The patch we're looking at is a place where strands meet loops. It offers a binder three things: greasy ring surfaces from a phenylalanine, a tyrosine and two prolines; a positive charge from an arginine; and a fringe of threonines, a serine and exposed backbone that can hydrogen-bond. It belongs to a putative tail fiber protein, gp53-like C-terminal domain-containing, from Fusobacterium mortiferum, and the sequence shown may be just one domain of it. Our binder is a nanobody of 116 residues.

Please keep in mind that every structure and every verdict here comes from computation; nobody has measured this binding.

Here is the target: MDNLIRINSDINTNILIKTGIFNSKVASGEENTIFFETPFPYKCIAVLVVDSGTSGVAITSWKIHATPTRTSFRAYYTNVQGNASSPYLTYLAIGY

And here is the starting nanobody: EVQLVESGGGLVQAGGSLRLSCAASGSISGVLDMGWYRQAPGKQRVVVASINDEGHTEYSNSVKGRFTISRDNAKNTVYLQMNSLKPEDTAVYYCWLFKRTGKQYWGQGTQVTVSS

The predicted pose of the binder on its target:
Amino acid sequence: MDNLIRINSDINTNILIKTGIFNSKVASGEENTIFFETPFPYKCIAVLVVDSGTSGVAITSWKIHATPTRTSFRAYYTNVQGNASSPYLTYLAIGY
Amino acid sequence: EVQLVESGGGLVQAGGSLRLSCAASGSISGVLDMGWYRQAPGKQRVVVASINDEGHTEYSNSVKGRFTISRDNAKNTVYLQMNSLKPEDTAVYYCWLFKRTGKQYWGQGTQVTVSS
């Protein structure tokens, strides 16, 4: 299986995939800045996130805010009940 | 090889200010980002702030509004103005540099201690 994907044929660089887990320390609806462990050298194309919390008490929804940068992305969560816990996200970022 | 030299750390009372400086020398072509990380006793090293070669800044949530990062590209020097300091800002502060090659470099660190 080929793990190398070309997204833009005009760029002579390999695609980088970065993943991580983040635990929010701010209230529901407040923006988090989430830094990649190392920056993308050229551009972050896209970030996908999912709720990865383990508690069954609240259901959270994560949203990406604004275009990602080479160094970070911004996201916030909302609880179904509106009560904040320590929600986690898992992200997958694609760039070069 | 890149060398990073920090200065400006010290002891300060809560509510006070400090300014950190870090000068980069050596193989400095291709520098994209400079920044500051900190490590409190018993904790992991975490990002404080970064600034890219176009002057765009990013801050961790814990310091936004209190700290200001700036950069002098001609001198390859990065600064961190730290205002409204709190005891939880106590840490060793490390200068950080990232090159387009994907390599990153760290300074030796400077101690900042904020007393209550």
């Amino acid at each position: 299986m080929d793990n190398l994907i070309r997204i833009n044929s005009d760029i002579n660089t390999n695609i980088l995939i970065k993943t991580g887990i983040f635990n929010s320390k701010v209230a529901s609806g407040e923006e988090n800045t989430i830094f990649f462990e190392t920056p993308f050298p050229y551009k972050c194309i896209a970030v996908l996130v999912v709720d990865s919390g383990t508690s069954g008490v609240a259901i959270t929804s994560w949203k990406i805010h604004a275009t990602p940068t080479r160094t970070s992305f911004r996201a916030y969560y909302t609880n179904v009940q509106g009560n904040a816990s320590s929600p986690y996200l898992t992200y997958l970022a694609i760039g070069y | 090889e890149v060398q990073l030299v920090e200065s400006g750390g010290g002891l300060v009372q809560a509510g006070g200010s400090l300014r950190l400086s870090c000068a980069a020398s050596g193989s400095i072509s291709g520098v994209l980002d400079m920044g500051w990380y900190r490590q409190a006793p018993g904790k992991q090293r975490v990002v404080v702030a970064s600034i890219n070669d176009e002057g765009h800044t990013e801050y961790s949530n814990s310091v936004k509004g209190r700290f200001t990062i700036s950069r002098d590209n001609a001198k390859n020097t990065v600064y961190l103005q730290m205002n409204s300091l709190k005891p939880e800002d106590t840490a060793v502060y490390y200068c950080w540099l990232f090159k387009r090659t994907g390599k990153q470099y760290w300074g030796q660190g400077t101690q900042v201690t904020v007393s209550s």

Numbers simply count along each chain, so they don't follow an antibody scheme. In the starting model, the binder's CDR1 sets L32 against the target's P41 and R70, while D33 makes a salt bridge with R70. In CDR2, E58 packs on F35 and hydrogen-bonds to T69, T71 and S72. Nearby, framework V47 also packs on F35, and framework N61 hydrogen-bonds to the backbone of E31 and T33. In CDR3, W96 and F98 cover the prolines P39 and P41, and R100 packs on Y42 while its side chain hydrogen-bonds to the backbone of P41.

Trial 1 is D33E + E58K. In the predictions this variant behaves as a badly compromised binder, so the start remains the best design so far. D33 had its salt bridge with R70, and E58 its hydrogen bonds to T69, T71 and S72. The model can't settle on a position for either replacement. E58K swaps a negative charge for a positive one near R70, which may well hurt, but D33E changes alongside it and the blame can't be divided.

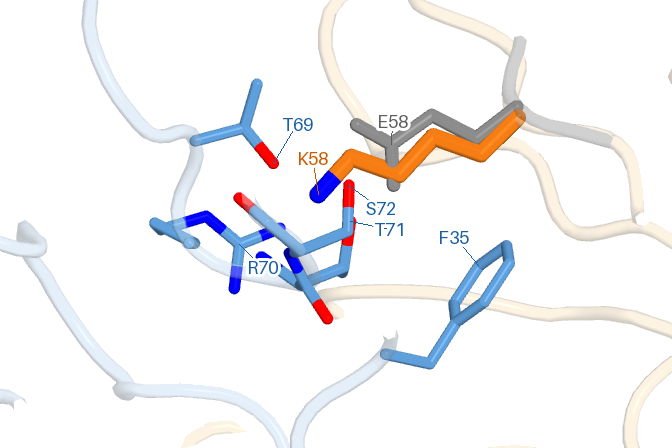
E58K laid onto the earlier design's pose, with the old side chain in gray, the new one in orange, and target residues F35, T69, R70, T71 and S72 in blue. The close-ups each come from a single predicted structure, whose polar contacts are dashed; the text counts only contacts that most of the models share.

Trial 2 is D33G, on its own. Put simply, the mutation is predicted to make this binder stick to the target far less tightly, and it is dropped. D33 is the binder's partner for the positive R70. Glycine has no side chain, so it can't form that salt bridge, and the variant's pose comes out uncertain. Losing the charge is the likely reason, and here there is no second mutation to confuse us.

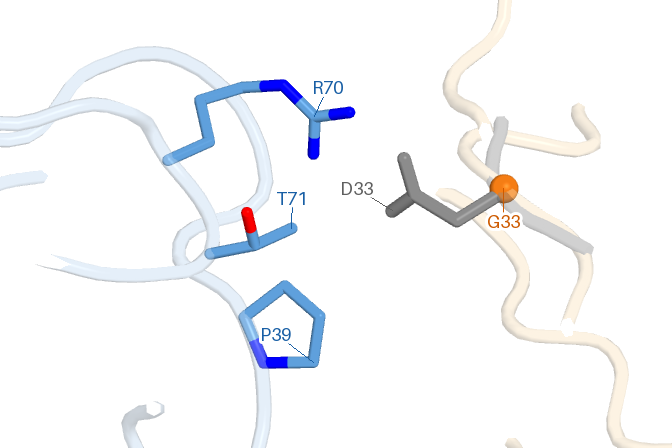
D33G laid onto the earlier design's pose, beside target residues P39, R70 and T71.

Trial 3 is L32W + R100V. The thing to know about this pair is that it greatly weakens the modelled interaction with the target, so the best design so far doesn't change. L32 sat on P41 and R70; R100 held the backbone of P41 and lay against Y42. Neither new residue gets a dependable placement. Valine can't make the arginine's side-chain hydrogen bond, which probably contributes, though the bulkier tryptophan may matter too.

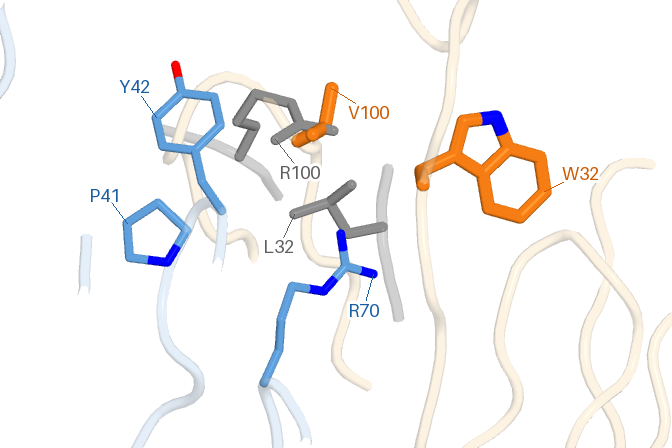
L32W and R100V, with target residues P41, Y42 and R70.

Trial 4 is L32M + R100S. The variant behaves as a heavily compromised binder in the predictions, and we set it aside. The same two positions change, and the same contacts with P41, R70 and Y42 are at stake. Again the new side chains have no trustworthy position. Serine is polar but much shorter than arginine, so it probably can't cover the same ground. Methionine stays greasy, yet the pair doesn't tell us whether it is tolerated.

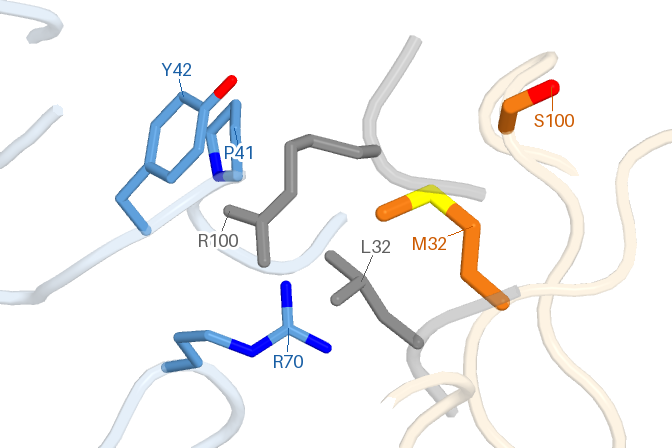
L32M and R100S, with target residues P41, Y42 and R70.

Trial 5 is D33A + F98L. Put simply, this pair is expected to make the binder stick to the target far less tightly, and the start still leads. D33 gives up its salt bridge with R70, since alanine carries no charge. F98, which packed on P39 and P41, becomes a leucine, greasy but without the flat ring. The model is unsure where either one goes. The lost charge is a likely cause, given what D33G does alone; the share owed to F98L stays open.

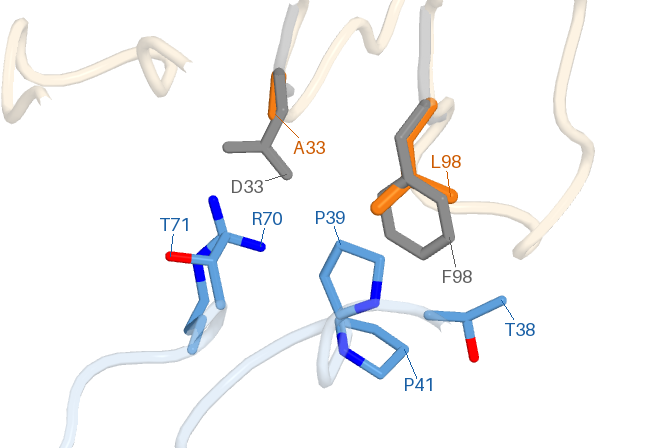
D33A and F98L laid onto the earlier design's pose, near target residues T38, P39, P41, R70 and T71.

Trial 6 is S50A + F98H. The thing to know about it is that it strongly weakens the predicted interaction with the target, so neither mutation is kept. S50, in CDR2, only grazes F35 and T71 to begin with, whereas F98 packs on both prolines. Afterward, neither position can be read reliably. Histidine keeps a ring but is more polar than phenylalanine, which may suit the prolines less well. That is an inference, because S50A comes along with it.

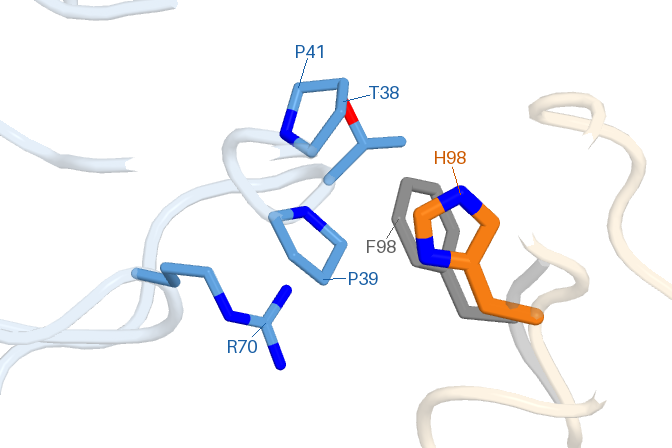
F98H laid onto the earlier design's pose, with target residues T38, P39, P41 and R70.

Trial 7 is T57A. This variant behaves as an improved binder in the predictions, and it becomes the best design so far. T57 sits in CDR2 with no lasting contact to the target, and A57 has none either. So the contacts don't explain the gain, and I'd rather leave it there than invent a reason.

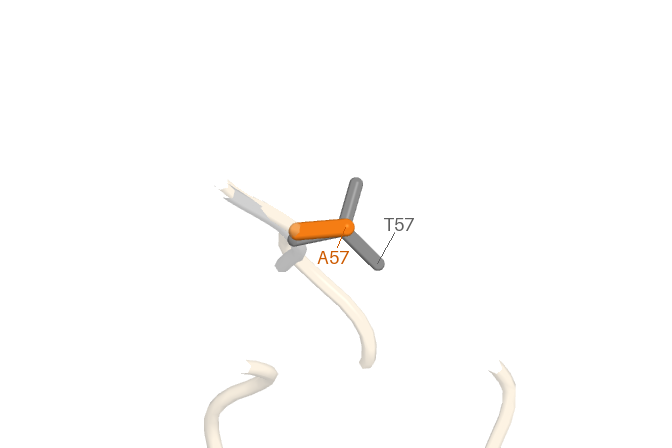
T57A, at a position with no target residue close enough to be drawn.

Trial 8 is D33R + R100L, now built on the T57A design. Put simply, it is predicted to make this binder stick to the target far less tightly, and T57A stays in front. D33R places a positive charge where a negative one faced R70, so repulsion is a fair guess. R100L also removes the side chain that hydrogen-bonded to the backbone of P41 and packed on Y42. The modelled pose is too uncertain to weigh one against the other.

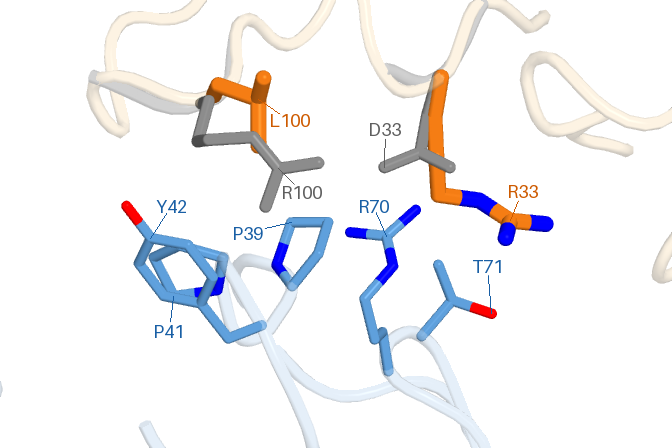
D33R and R100L laid onto the earlier design's pose, near target residues P39, P41, Y42, R70 and T71.

Trial 9 is E58T, alone. The thing to know about E58T is that it weakens the interaction with the target, according to the model, and the best design so far keeps its glutamate. This time the pose is readable. E58 packed on F35 and T69 and hydrogen-bonded to T69, T71 and S72. T58 still packs on F35, but the hydrogen bonds are gone. The shorter side chain losing those polar contacts is the likely reason.

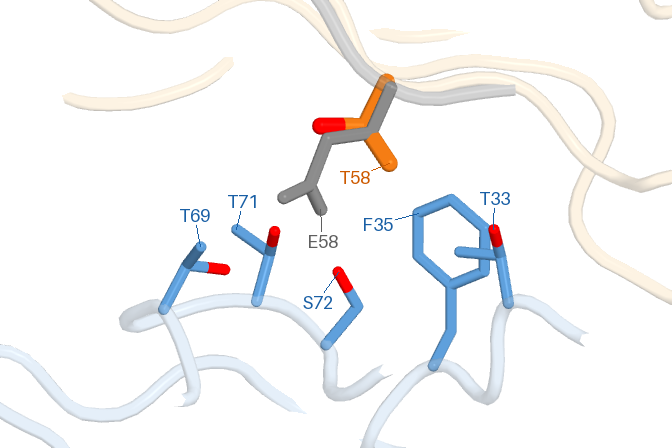
E58T, with target residues T33, F35, T69, T71 and S72.

Trial 10 is L32A + F98Y. It behaves as a severely compromised binder in the predictions and goes no further. L32 packed on P41 and R70, and F98 on P39. The model commits to no position for A32 or Y98. Alanine offers much less greasy surface than leucine, which probably costs something. Tyrosine keeps the ring and adds a hydroxyl, and its own effect is hidden by its partner.

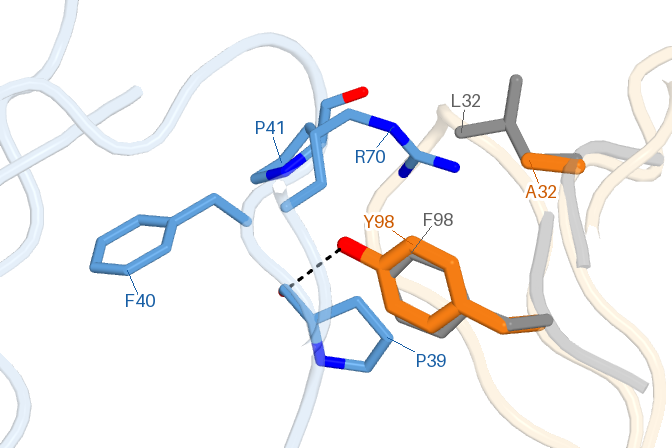
L32A and F98Y, with target residues P39, F40, P41 and R70.

Trial 11 is E58Y + R100V. Put simply, the pair is predicted to make the binder stick to the target far less tightly, so E58 and R100 both stay. Tyrosine gives up the negative charge of E58, which hydrogen-bonded to T69, T71 and S72. Valine gives up the polar reach of R100 toward the backbone of P41. Either loss could matter, and with no clear pose we can't separate them.

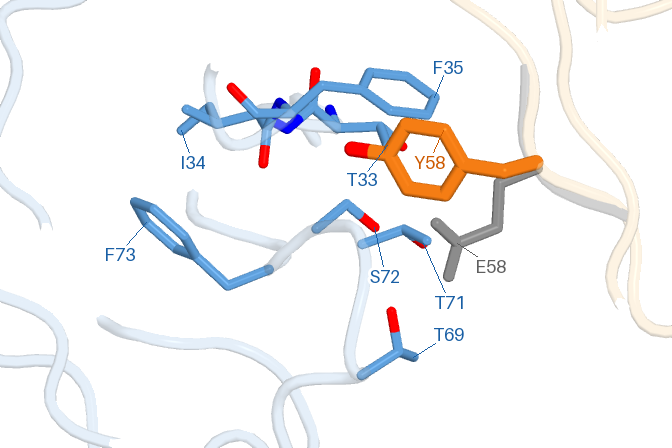
E58Y laid onto the earlier design's pose, with target residues T33, I34, F35, T69, T71, S72 and F73.

Trial 12 is L32H + D33T. The thing to know about it is that it greatly weakens the computed interaction with the target, and the T57A design still leads. L32 loses its greasy character against P41 and R70, and D33 loses the charge that paired with R70. Threonine is polar but neutral, so it can't replace a salt bridge, and that is the likelier problem. The new contacts themselves can't be read with confidence.

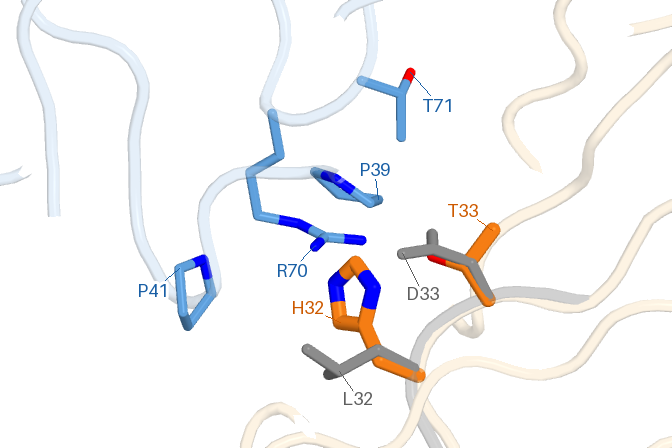
L32H and D33T laid onto the earlier design's pose, near target residues P39, P41, R70 and T71.

Trial 13 is S50I + E58T. The variant behaves as an improved binder in the predictions, and both mutations are carried forward. T58 packs on F35 without the old hydrogen bonds, just as when E58T was made alone. What differs is position 50: serine merely brushed F35 and T71, while isoleucine packs on both. Because E58T by itself is predicted to be worse from the same parent, the gain depends on S50I, probably through its larger greasy surface.

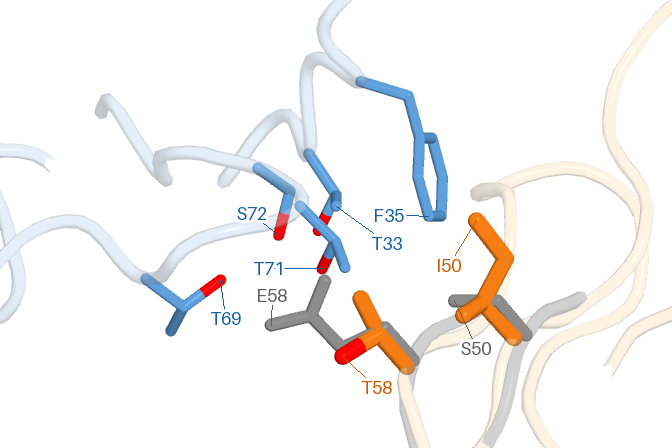
S50I and E58T, with target residues T33, F35, T69, T71 and S72.

Trial 14 is D33E + T58D. Put simply, the model expects this binder to stick to the target far less tightly, so D33 and T58 remain. Yet the contacts look respectable. E33 keeps a salt bridge with R70 and also packs on T71; D58 still packs on F35 and gains a hydrogen bond to S72. I50 does lose its packing on T71, but that seems a small change for so large a drop. The contacts don't really account for it.

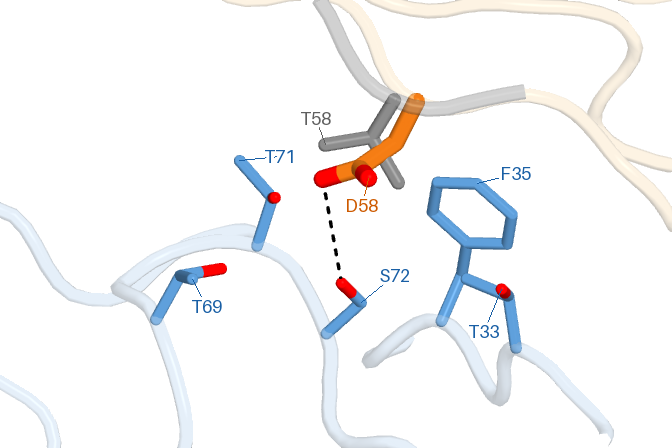
T58D, with target residues T33, F35, T69, T71 and S72.

Trial 15 is L32F + D33E. The thing to know about this pair is that it strongly weakens the predicted interaction with the target, and the best design so far stands. L32 packed on P41, and D33 held R70. Both new residues keep the general character of the old ones, greasy for greasy and acid for acid, but both are larger. A poor fit is possible; the pose is too doubtful to show it.

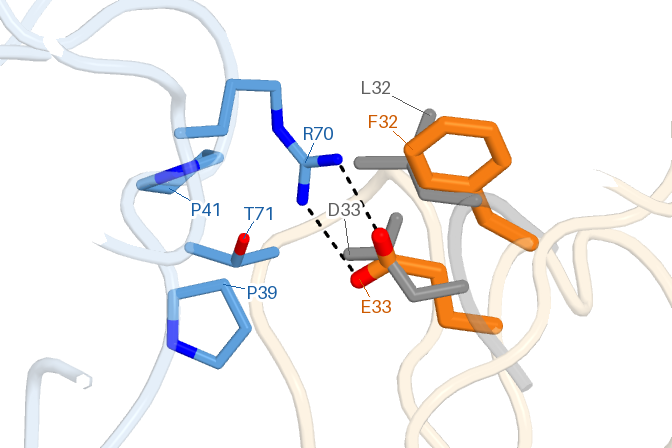
L32F and D33E, with target residues P39, P41, R70 and T71.

Trial 16 is L32F + N52L. It behaves as a compromised binder in the predictions, a plain loss rather than a large one, and is not kept. F32 no longer holds the contact with P41 that L32 had. In CDR2, N52 skimmed R70, and L52 only skims R70 and T71. The lost packing on P41 is the likelier cause, though the pair isn't split.

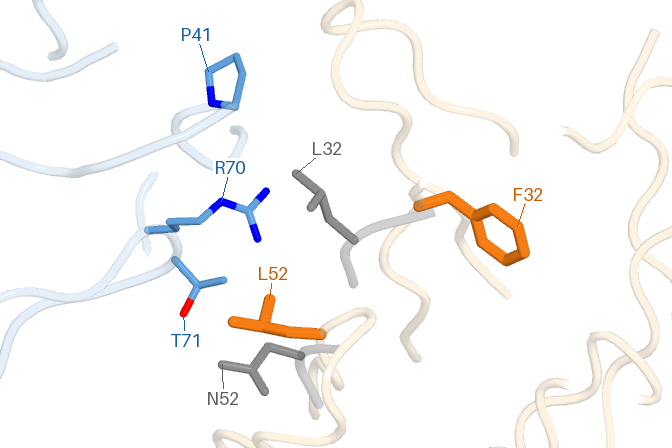
L32F and N52L, with target residues P41, R70 and T71.

Trial 17 is D33G again, now on the S50I + E58T background. Put simply, it is once more predicted to make the binder stick to the target far less tightly, and D33 stays. The salt bridge with R70 has no replacement, and the pose is again unclear. The better-packed CDR2 evidently doesn't make up for the missing charge.

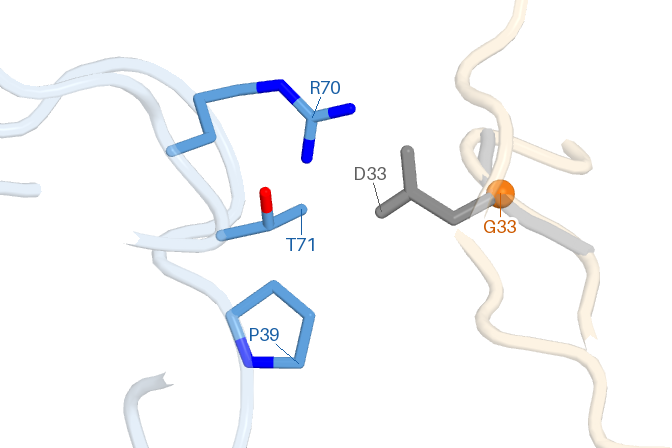
D33G laid onto the earlier design's pose, with target residues P39, R70 and T71.

Trial 18 is D53Y + G102A. The thing to know about it is that it strengthens the modelled interaction with the target, and both mutations are kept. Y53, like D53 before it, has no lasting target contact. A102 comes just within reach of P41, where G102 had nothing, and N61 now packs on N32. These are small changes, so the reason stays uncertain, as does each mutation's share.

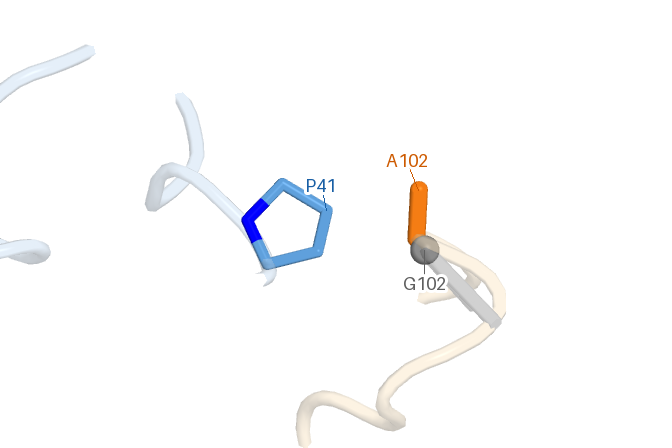
G102A, with target residue P41.

That last variant is the overall best: the start plus T57A, S50I, E58T, D53Y and G102A. It is predicted to be far better than the starting design, with a confidently modelled interface.

The final sequence: EVQLVESGGGLVQAGGSLRLSCAASGSISGVLDMGWYRQAPGKQRVVVAIINYEGHATYSNSVKGRFTISRDNAKNTVYLQMNSLKPEDTAVYYCWLFKRTAKQYWGQGTQVTVSS

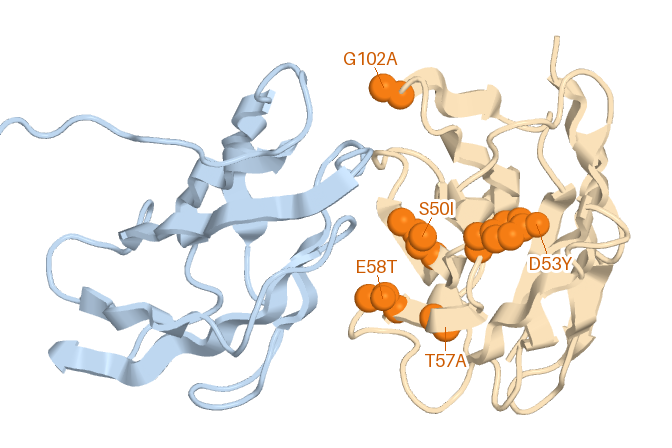
The whole final complex, with the target in pale blue, the binder in pale orange, and the side chains that differ from the start as orange spheres.

So what does this target want, as far as the predictions go? First, a negative charge facing R70. Keep aspartate at 33: glycine fails alone on two backgrounds, and every other replacement, glutamate included, fails in a pair. Second, greasy cover for the prolines. Leucine at 32 and phenylalanine at 98 are favored over everything tried, though always in company, so that advice is softer. Arginine at 100 is favored on the same terms, for its reach to Y42 and the backbone of P41.

Around F35, a greasy side chain at 50 is favored, and isoleucine there lets threonine serve at 58. Without it, glutamate is the better choice at 58. V47, N61, K64 and W96 were never changed, but the final model has them at work: V47 on F35, W96 on P39, K64 hydrogen-bonding to T33, and N61 to the backbone of E31 and T33. I'd leave them alone. Above all, avoid removing or reversing the charge at 33, and avoid trading away R100's polar reach. And remember that T57A helps without touching the target, so contacts aren't the whole story.